The target is the gliding motility-associated lipoprotein GldH from Sphingobacteriaceae, possibly one domain of it.
Target sequence: MSFRFFKAFSLILITSIISVSCSDSAVFDDNKNIDRKGWSFHDKADFNVKIETPGIYNVFLNLRHTDDYRYSNIFLLMSVQAPGQKEVEKRRIEVKLAEQDGHWLGNGSGNLYARRVFLTDKINFLRPGEYHFELEQNMRDEPLLEIADIGIRIEKK
The starting binder is a 94-residue minibinder.
Starting binder sequence: EKEVEVDVIYREYDSETNEVKDIEGKNVKAILLNKKLVDDNTLFFYIVDENGDPVYDIDGVPVRAFLKLSKEELKKKLKELGVKPEDVLDLEVE

The two are predicted to dock like this:
């Protein structure tokens, strides 16, 4: 067996050990970095979510923004395509990022504010398989500035 | 930016349900937004009013439209729209 296969096997094993030692209830938790030059509405963040057990899940948004973000909210378009289906369900989601007085709701670290926001428990995962999620910025700005990353977290209800 | 009349798919937002639907539009006034078409051959637009200004929905979001095309369809559509490669910059053909 080549040296490259041994290194790849070792990395996989380390990742598995870390996953087992965590008390994380998520079935999915992933994020995409947004270009520092801005988030264009045609550059969607996409996620393939593998659901093994049909049922109702809690869906969360992960988002980090800078202190220079210009709005107290963000509108997003969330698209969901179930496995084997042509139809894509699209919903606009509004996420509050600041209080009326301008204080950020997220956890600040350096110049970034992190938000994990409950979106819904109304997505019914009726089928096992791979669900395709897309997130698109739905703000007036093009590109939208000051979003560092965006993601989806899914937990069994 | 290039103002055109085009058959497109545009998005319609329903504020009561928060659903967004793709609607077929015929001969819609729009502004072509593409600066680069490297990846998926999709043309993007804002829908515009009679003054050439973007149309905004109730949340203040510009009404967005698109056409997803094959390479052959893209070349034909750009010709039909009277769009020169230099107008869209960095347009690539494989």
């Amino acid at each position: 067996m080549s040296f490259r296969f041994f290194k790849a096997f070792s990395l996989i094993l380390i990742t598995s050990i870390i996953s087992v030692s965590c008390s994380d209830s998520a079935v999915f938790d992933d994020n995409k970095n947004i270009d520092r030059k801005g988030w264009s509405f045609h550059d969607k963040a996409d996620f393939n979510v593998k659901i093994e057990t049909p049922g109702i899940y809690n869906v969360f948004l992960n988002l980090r923004h800078t202190d220079d973000y210009r709005y107290s909210n963000i509108f997003l378009l969330m698209s969901v395509q179930a496995p084997g289906q042509k139809e894509v369900e699209k919903r606009r989601i509004e996420v509050k990022l600041a209080e009326q007085d301008g204080h950020w709701l997220g956890n600040g670290s350096g110049n970034l504010y992190a938000r994990r926001v409950f979106l819904t428990d109304k997505i019914n995962f009726l089928r096992p398989g791979e669900y395709h999620f897309e997130l698109e910025q739905n703000m007036r700005d093009e590109p939208l500035l000051e979003i560092a990353d965006i993601g989806i977290r899914i937990e069994k209800k | 930016e290039k103002e055109v009349e085009v058959d497109v798919i545009y998005r319609e937002y329903d504020s009561e349900t928060n659903e967004v639907k793709d609607i077929e539009g015929k001969n819609v006034k729009a502004i072509l937004l593409n600066k680069k078409l490297v990846d998926d051959n999709t043309l993007f637009f804002y829908i515009v009013d009679e003054n050439g200004d973007p149309v905004y929905d109730i949340d203040g979001v510009p009404v967005r439209a698109f056409l997803k095309l094959s390479k052959e369809e893209l070349k034909k559509k750009l010709k039909e729209l009277g769009v020169k490669p230099e107008d869209v910059l960095d347009l690539e053909v494989e």
Every structure and every binding effect described here is a computed prediction, and none has been measured.

What happens if three charged binder residues change together: D57->V and D59->L in a loop, and R64->D in strand 6?
Result: predicted affinity falls a long way, and the starting design remains the parent. In that parent, D57 and D59 each form a salt bridge with the target's R92, and D59 also lies against the target's F75. R64 pairs with the target's E136, touches F41, and uses its side chain to hydrogen-bond the target backbone at Q137 and M139. The model gives no trustworthy placement for the variant, so its new contacts cannot be described. A likely reason is lost charge matching: two negative charges facing an arginine disappear, and a positive one facing a glutamate turns negative. The three substitutions arrive together, so their shares cannot be separated.

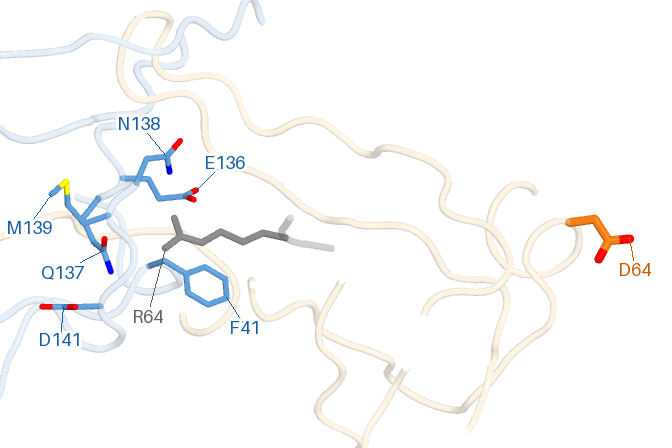
Close-up of R64->D laid onto the parent's pose, near target residues F41, E136, Q137, N138, M139 and D141, with the old side chain gray, the new one orange and the target blue. The close-ups each come from a single predicted structure, whose polar contacts are dashed; the description keeps to bonds found in a majority of the models.

Next, what do we expect from Y46->F in strand 5, combined with Y56->E and G60->D in the loops?
Result: predicted affinity rises, and this variant becomes the new parent. F46 keeps the contact that Y46 had with the target's F41 and adds one with R140. At position 56, a tyrosine resting on R140 gives way to a glutamate that forms a salt bridge with it. D60 now hydrogen-bonds R140 through its own backbone, where G60 made only slight contact. Elsewhere in the binder, N34 gains a hydrogen bond to the target's H42 and V61 reaches F75, while R64 gives up its bond to the backbone of M139. The gain probably owes something to placing a negative charge opposite R140, though no step tests the three substitutions apart.

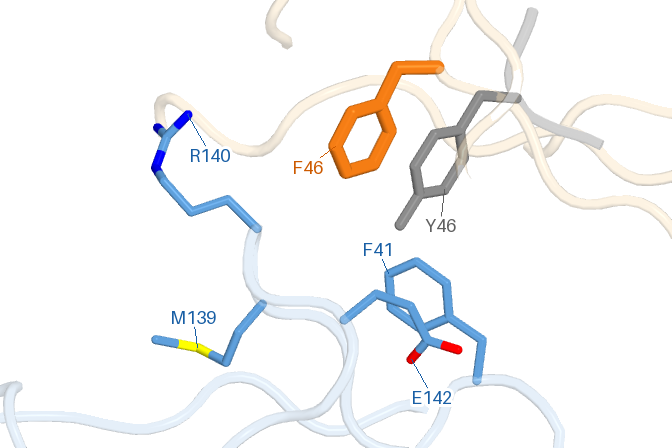
Close-up of Y46->F with target residues F41, M139, R140 and E142.

Now consider R11->M in strand 2 together with V38->I in a loop. Does exchanging a charged side chain for a greasy one help or hurt?
Result: predicted affinity rises again, and this variant is carried forward as the parent. R11 touches the target's L77 and forms a salt bridge with E136, but it also sits near K44, another positive charge. M11 keeps the L77 contact and drops the other two. V38 rests against the target's H42, whereas I38 holds no lasting contact with the target. One plausible reading is that relief from the repulsion near K44 outweighs the lost salt bridge, with R64 still paired to E136. The part played by I38 stays unknown.

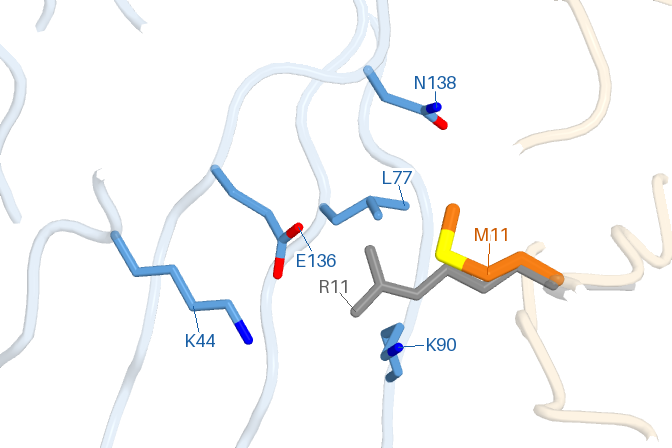
Close-up of R11->M with target residues K44, L77, K90, E136 and N138.

Can the loops accept L33->Y, D40->Y and D57->T in a single step?
Result: predicted affinity drops steeply, and the parent is kept. Before the change, L33 lies against the target's F41, D40 touches and hydrogen-bonds H42, and D57 forms its salt bridge with R92. Afterwards the predicted complex is too uncertain to read contacts from. Threonine is polar but uncharged, so it cannot replace the salt bridge at R92, which may account for part of the loss. Whether either tyrosine is also harmful cannot be told from this combination.

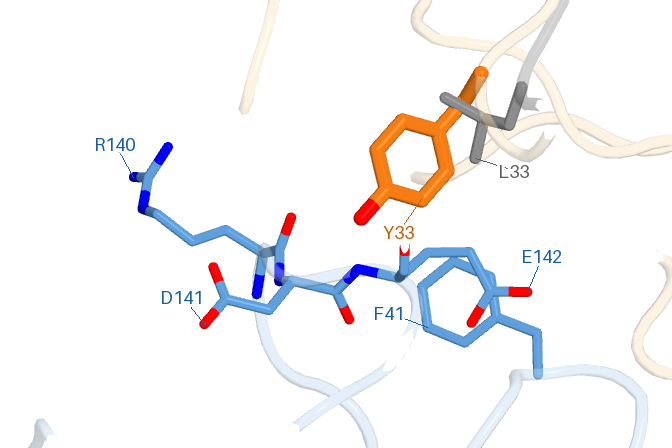
Close-up of L33->Y laid onto the parent's pose, near target residues F41, R140, D141 and E142.

What about two neighboring strands of the binder, with Y13->I in strand 2 and E19->K in strand 3?
Result: predicted affinity falls far below the parent's, so the parent does not change. Y13 lies against the target's R92, and E19 makes only light contact with K90 and R91. The variant has no reliable predicted pose. Isoleucine is greasy but not aromatic, and a flat aromatic ring is often a good partner for an arginine, so losing the ring may matter here. E19->K changes at the same time, which leaves the blame shared.

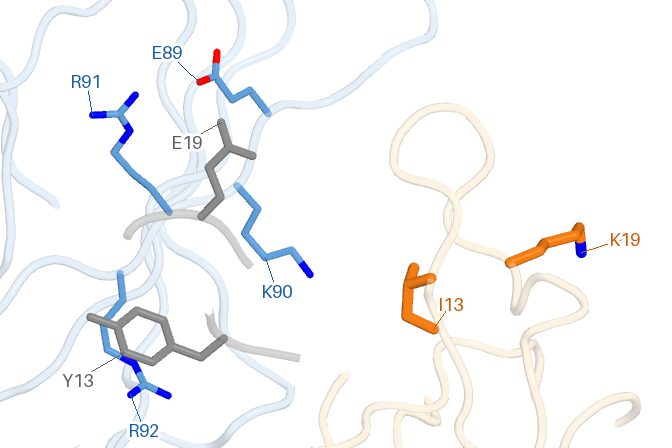
Close-up of Y13->I and E19->K laid onto the parent's pose, near target residues E89, K90, R91 and R92.

Suppose N18->G in strand 3 is paired with D57->V in the loop. Which way does the prediction move?
Result: predicted affinity falls by a large margin, and the parent holds its place. N18 and the target's R92 are joined by a hydrogen bond between their backbones, and D57 reaches the same arginine with its charged side chain. No dependable arrangement of the variant emerges. Valine carries no charge, so the salt bridge from position 57 must go, and that is a reasonable partial explanation. The contribution of N18->G is harder to judge, because the listed contact belongs to the backbone and not to the side chain.

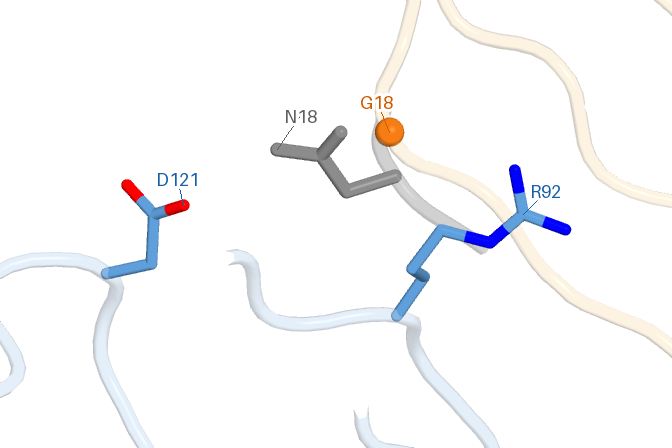
Close-up of N18->G laid onto the parent's pose, near target residues R92 and D121.

How does the interface respond to V20->Y in strand 3, L33->R in a loop and R64->D in strand 6?
Result: predicted affinity sinks well below the parent's, and nothing is carried forward. V20 touches the target's L77, K90 and R91 and shares a backbone-to-backbone hydrogen bond with K90. L33 covers F41. R64 also touches F41, pairs with E136 and bonds to the backbone of Q137. With the new side chains, the model cannot settle on a pose. Aspartate at position 64 would set a negative charge against the negative E136, a likely source of trouble, but the other two substitutions may contribute as well.

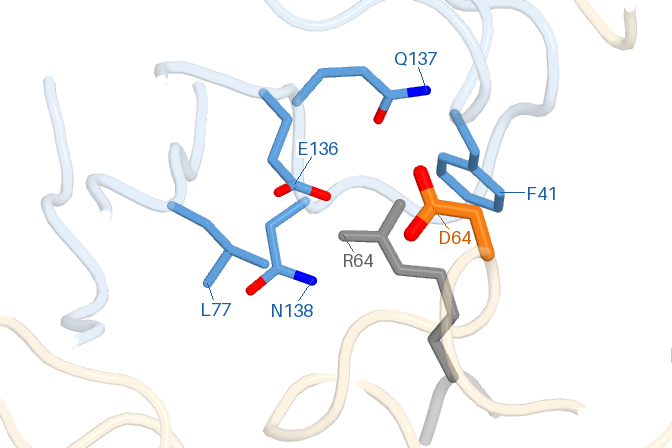
Close-up of R64->D laid onto the parent's pose, near target residues F41, L77, E136, Q137 and N138.

Would N18->Y and E19->R in strand 3, with F44->Y in strand 5, improve matters?
Result: predicted affinity drops sharply, and the parent survives the comparison. In the parent, N18 contributes its backbone bond to the target's R92, E19 lightly touches K90 and R91, and F44 lies against F41 and H42. The variant's placement is too doubtful for new contacts to be named. Arginine at position 19 replaces a negative charge with a positive one beside two positive target residues, which may be unfavorable. That is an inference about one of three simultaneous substitutions.

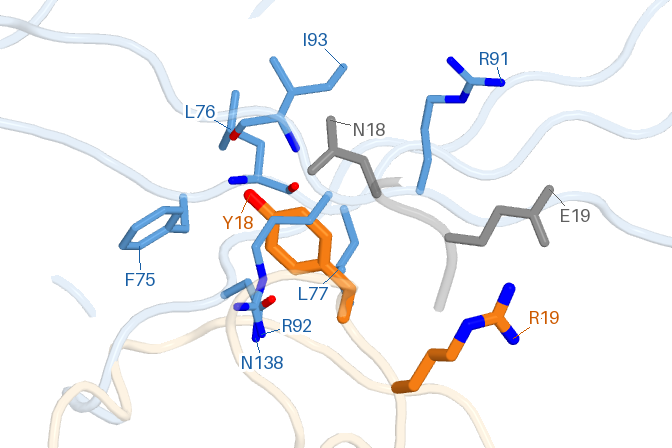
Close-up of N18->Y and E19->R laid onto the parent's pose, near target residues F75, L76, L77, R91, R92, I93 and N138.

What if the side chains stay greasy but change shape: L37->V and P62->L in loops, and F44->W in strand 5?
Result: predicted affinity falls heavily, and the parent stays. L37 has no lasting contact with the target to lose. F44 covers the target's F41 and H42, and P62 rests on R140. The variant gives no pose that can be trusted. Tryptophan is larger than phenylalanine, so the space around F41 and H42 may be too tight for it. P62->L could matter too, and the combination cannot decide between them.

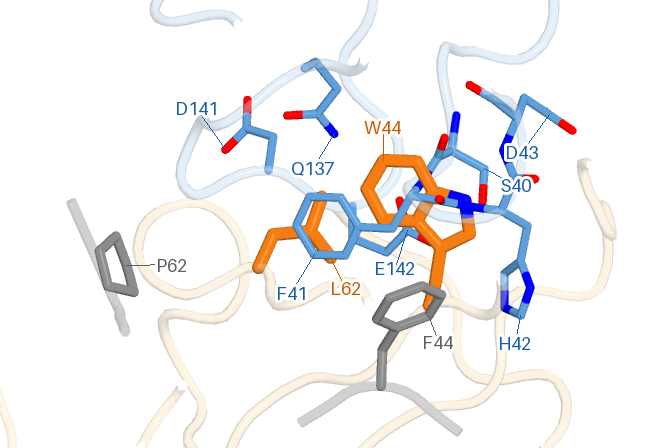
Close-up of F44->W and P62->L laid onto the parent's pose, near target residues S40, F41, H42, D43, Q137, D141 and E142.

Now position 11 returns to its original residue, M11->R, while K35->I and D57->V change in the loops. What follows?
Result: predicted affinity falls far, and the parent keeps M11. There, M11 touches the target's L77, K35 lies against H42, and D57 holds its salt bridge with R92. No firm pose is predicted for the variant. The starting design carries R11 and still has a readable interface, so R11 alone is an unlikely cause of so large a fall. The uncharged valine at position 57 is a stronger suspect, though K35->I is not excluded.

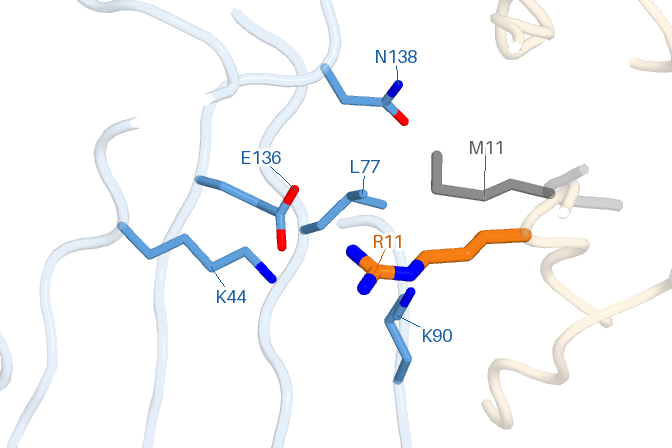
Close-up of M11->R laid onto the parent's pose, near target residues K44, L77, K90, E136 and N138.

What should we predict for E19->W in strand 3, F46->K in strand 5 and R64->V in strand 6?
Result: predicted affinity falls steeply, and the parent is unchanged. E19 has only a light touch on the target's K90 and R91. F46 lies against F41 and R140, while R64 holds E136, touches F41 and bonds to the backbone of Q137. The model offers no settled position for the variant. Lysine at position 46 would bring a positive charge to the positive R140, a probable handicap. The loss of R64 may weigh as much, and this step cannot rank them.

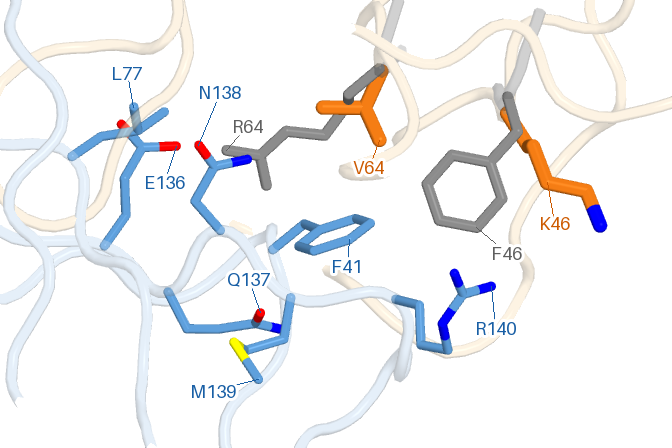
Close-up of R64->V and F46->K laid onto the parent's pose, near target residues F41, L77, E136, Q137, N138, M139 and R140.

Does the interface tolerate Y13->E in strand 2 with L33->I and D40->L in the loops?
Result: predicted affinity plunges relative to the parent, which is retained. Y13 lies on the target's R92, L33 on F41, and D40 both touches and hydrogen-bonds H42. The variant's pose is not reliable enough to describe. Glutamate could in principle attract R92, so the large fall hints that the aromatic ring of Y13 offers something a charge does not replace. The caution is that D40->L also removes a polar partner of H42 in the same step.

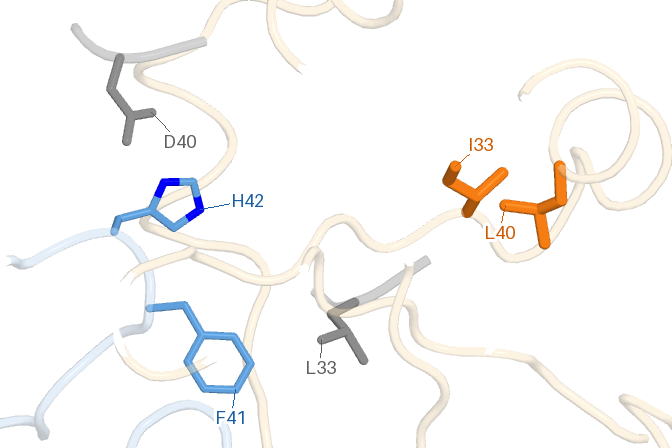
Close-up of D40->L and L33->I laid onto the parent's pose, near target residues F41 and H42.

What becomes of the design with V20->P in strand 3, T42->K in strand 5 and R64->G in strand 6?
Result: predicted affinity falls by a wide margin, and the parent remains. V20 touches the target's L77, K90 and R91 and bonds backbone to backbone with K90. T42 only grazes H42. R64 supplies the salt bridge to E136, the contact with F41 and the bond to the backbone of Q137. No believable pose comes back for the variant. Glycine has no side chain with which to do any of R64's work, so that loss probably counts, but proline within a strand may be costly as well.

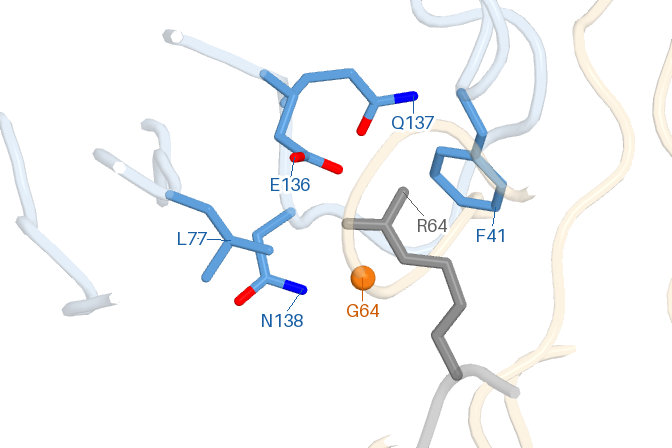
Close-up of R64->G laid onto the parent's pose, near target residues F41, L77, E136, Q137 and N138.

Three loop substitutions come next: K35->I, D40->T and D59->L. Do they leave the binder where it was?
Result: predicted affinity falls far, and the parent is kept. This time there is a pose to read, and it differs from the parent's. K35 and D40 both touch the target's H42 in the parent, and D40 hydrogen-bonds it, but neither I35 nor T40 holds a lasting contact. D59 leaves F75 and its salt bridge with R92, and L59 ends up only lightly touching R70 and Y71. Losing the negative charge that faces R92 may help to loosen the original arrangement, although three substitutions share the result.

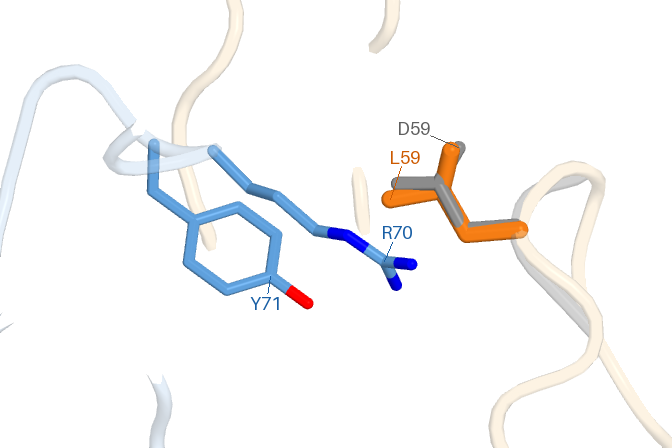
Close-up of D59->L, with the old binder laid onto the new pose, near target residues R70 and Y71.

Can a smaller pair, K35->N in a loop and R64->V in strand 6, be absorbed?
Result: predicted affinity drops a long way, and the parent stands. K35 lies against the target's H42. R64 pairs with E136, touches F41 and bonds to the backbone of Q137. The prediction for the variant is too unsure to show what replaces these contacts. Valine is uncharged and cannot pair with E136, which is the simplest partial explanation, while the effect of N35 remains open.

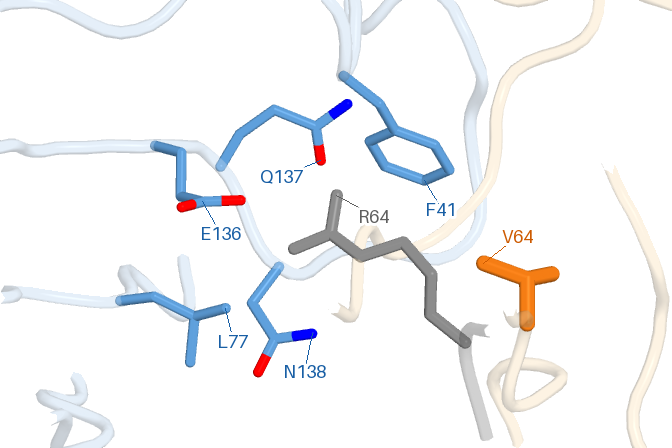
Close-up of R64->V laid onto the parent's pose, near target residues F41, L77, E136, Q137 and N138.

What if the replacements stay polar or aromatic, with Y13->Q in strand 2 and D40->H in a loop?
Result: predicted affinity falls far, and the parent is not replaced. Here the contacts can be read, and many look respectable. Q13 still touches the target's R92 and adds a hydrogen bond to it. H40 still touches H42 but loses the hydrogen bond D40 made, while T42 gains one to H42 through its own backbone. Elsewhere, D22 loses its salt bridge with K90. That lost charge pair may contribute, yet the contacts do not fully explain so large a fall.

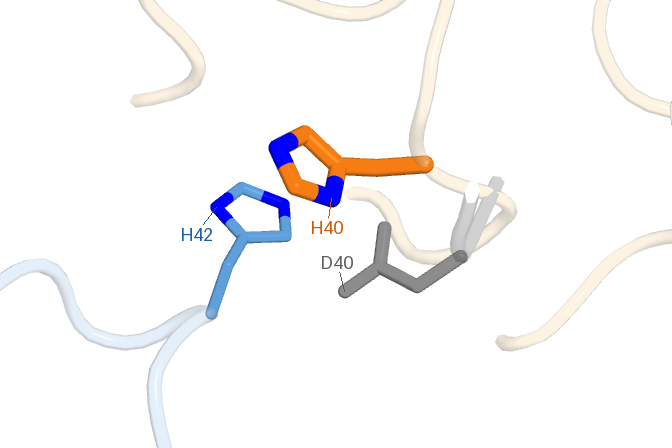
Close-up of D40->H with target residue H42.

Now N18->Q in strand 3 joins D40->H in the loop. Is a longer side chain of the same chemical type acceptable at position 18?
Result: predicted affinity falls strongly, and the parent continues. N18 bonds to the target's R92 through its backbone, and D40 touches and hydrogen-bonds H42. The variant lacks a credible pose. Glutamine keeps the amide group of asparagine and is only longer, so the contacts give no clear reason for trouble at position 18. D40->H could be responsible in part or in whole.

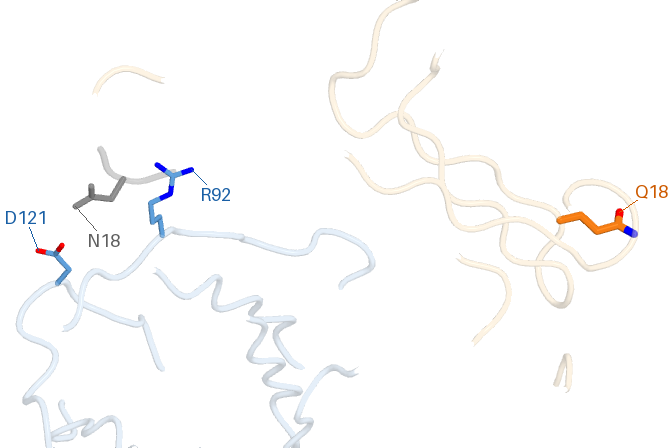
Close-up of N18->Q laid onto the parent's pose, near target residues R92 and D121.

And what if two arginines go in together, F46->R in strand 5 and E56->R in a loop?
Result: predicted affinity falls far below the parent's, and the parent is kept. F46 lies against the target's F41 and R140, and E56 forms a salt bridge with that same R140. The variant's pose cannot be trusted. Both substitutions bring positive charge toward a positive target residue, so repulsion is a likely cause, shared between them in unknown proportion.

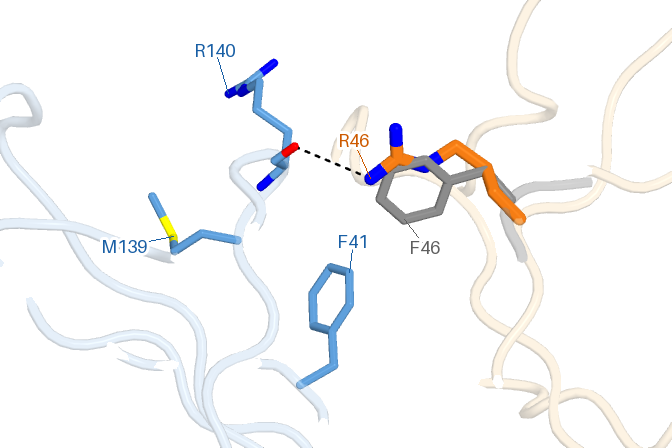
Close-up of F46->R with target residues F41, M139 and R140.

So which design stands at the end? It is the parent formed by the second and third steps, carrying Y46->F, Y56->E, G60->D, R11->M and V38->I. Its predicted affinity is higher than the starting design's, and its predicted interface is confident.
Best design sequence: EKEVEVDVIYMEYDSETNEVKDIEGKNVKAILLNKKLIDDNTLFFFIVDENGDPVEDIDDVPVRAFLKLSKEELKKKLKELGVKPEDVLDLEVE

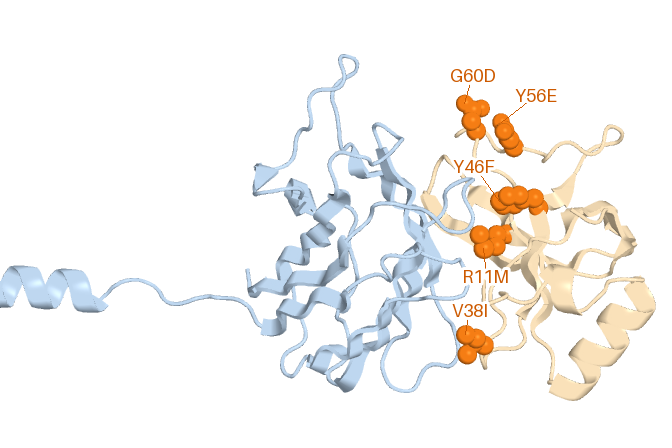
The whole complex, with the target pale blue, the binder pale orange, and the side chains that differ from the starting design shown as orange spheres.

What, then, does this target want from a binder? The predictions favor negative charge opposite its arginines: D57 and D59 facing R92, and E56 facing R140. Every step that removes the charge at 57 or 59 falls far, always in company with other substitutions. They favor a positive residue at 64, where R64 meets E136, F41 and the backbone of Q137; aspartate, valine and glycine there all appear in steps that fall.

Around the target's F41 and H42, they favor L33 and an aromatic residue no larger than phenylalanine at 44. F46 suits the ground between F41 and R140, where lysine and arginine appear only in losing combinations. D40 seems to suit H42, since tyrosine, leucine, threonine and histidine all accompany large falls. Y13 looks valuable against R92, where isoleucine, glutamate and glutamine do not take its place. M11 meets L77 without bringing a positive charge near K44.

In strand 3, V20 and N18 are best left alone, although the contacts do not say why N18 is so sensitive. The predictions advise against positive charge near K90, R91 or R140, and against uncharged residues where a salt bridge already exists. Nearly all of this carries one doubt: no substitution is tested by itself, so each lesson is a pattern across combinations and not an isolated effect.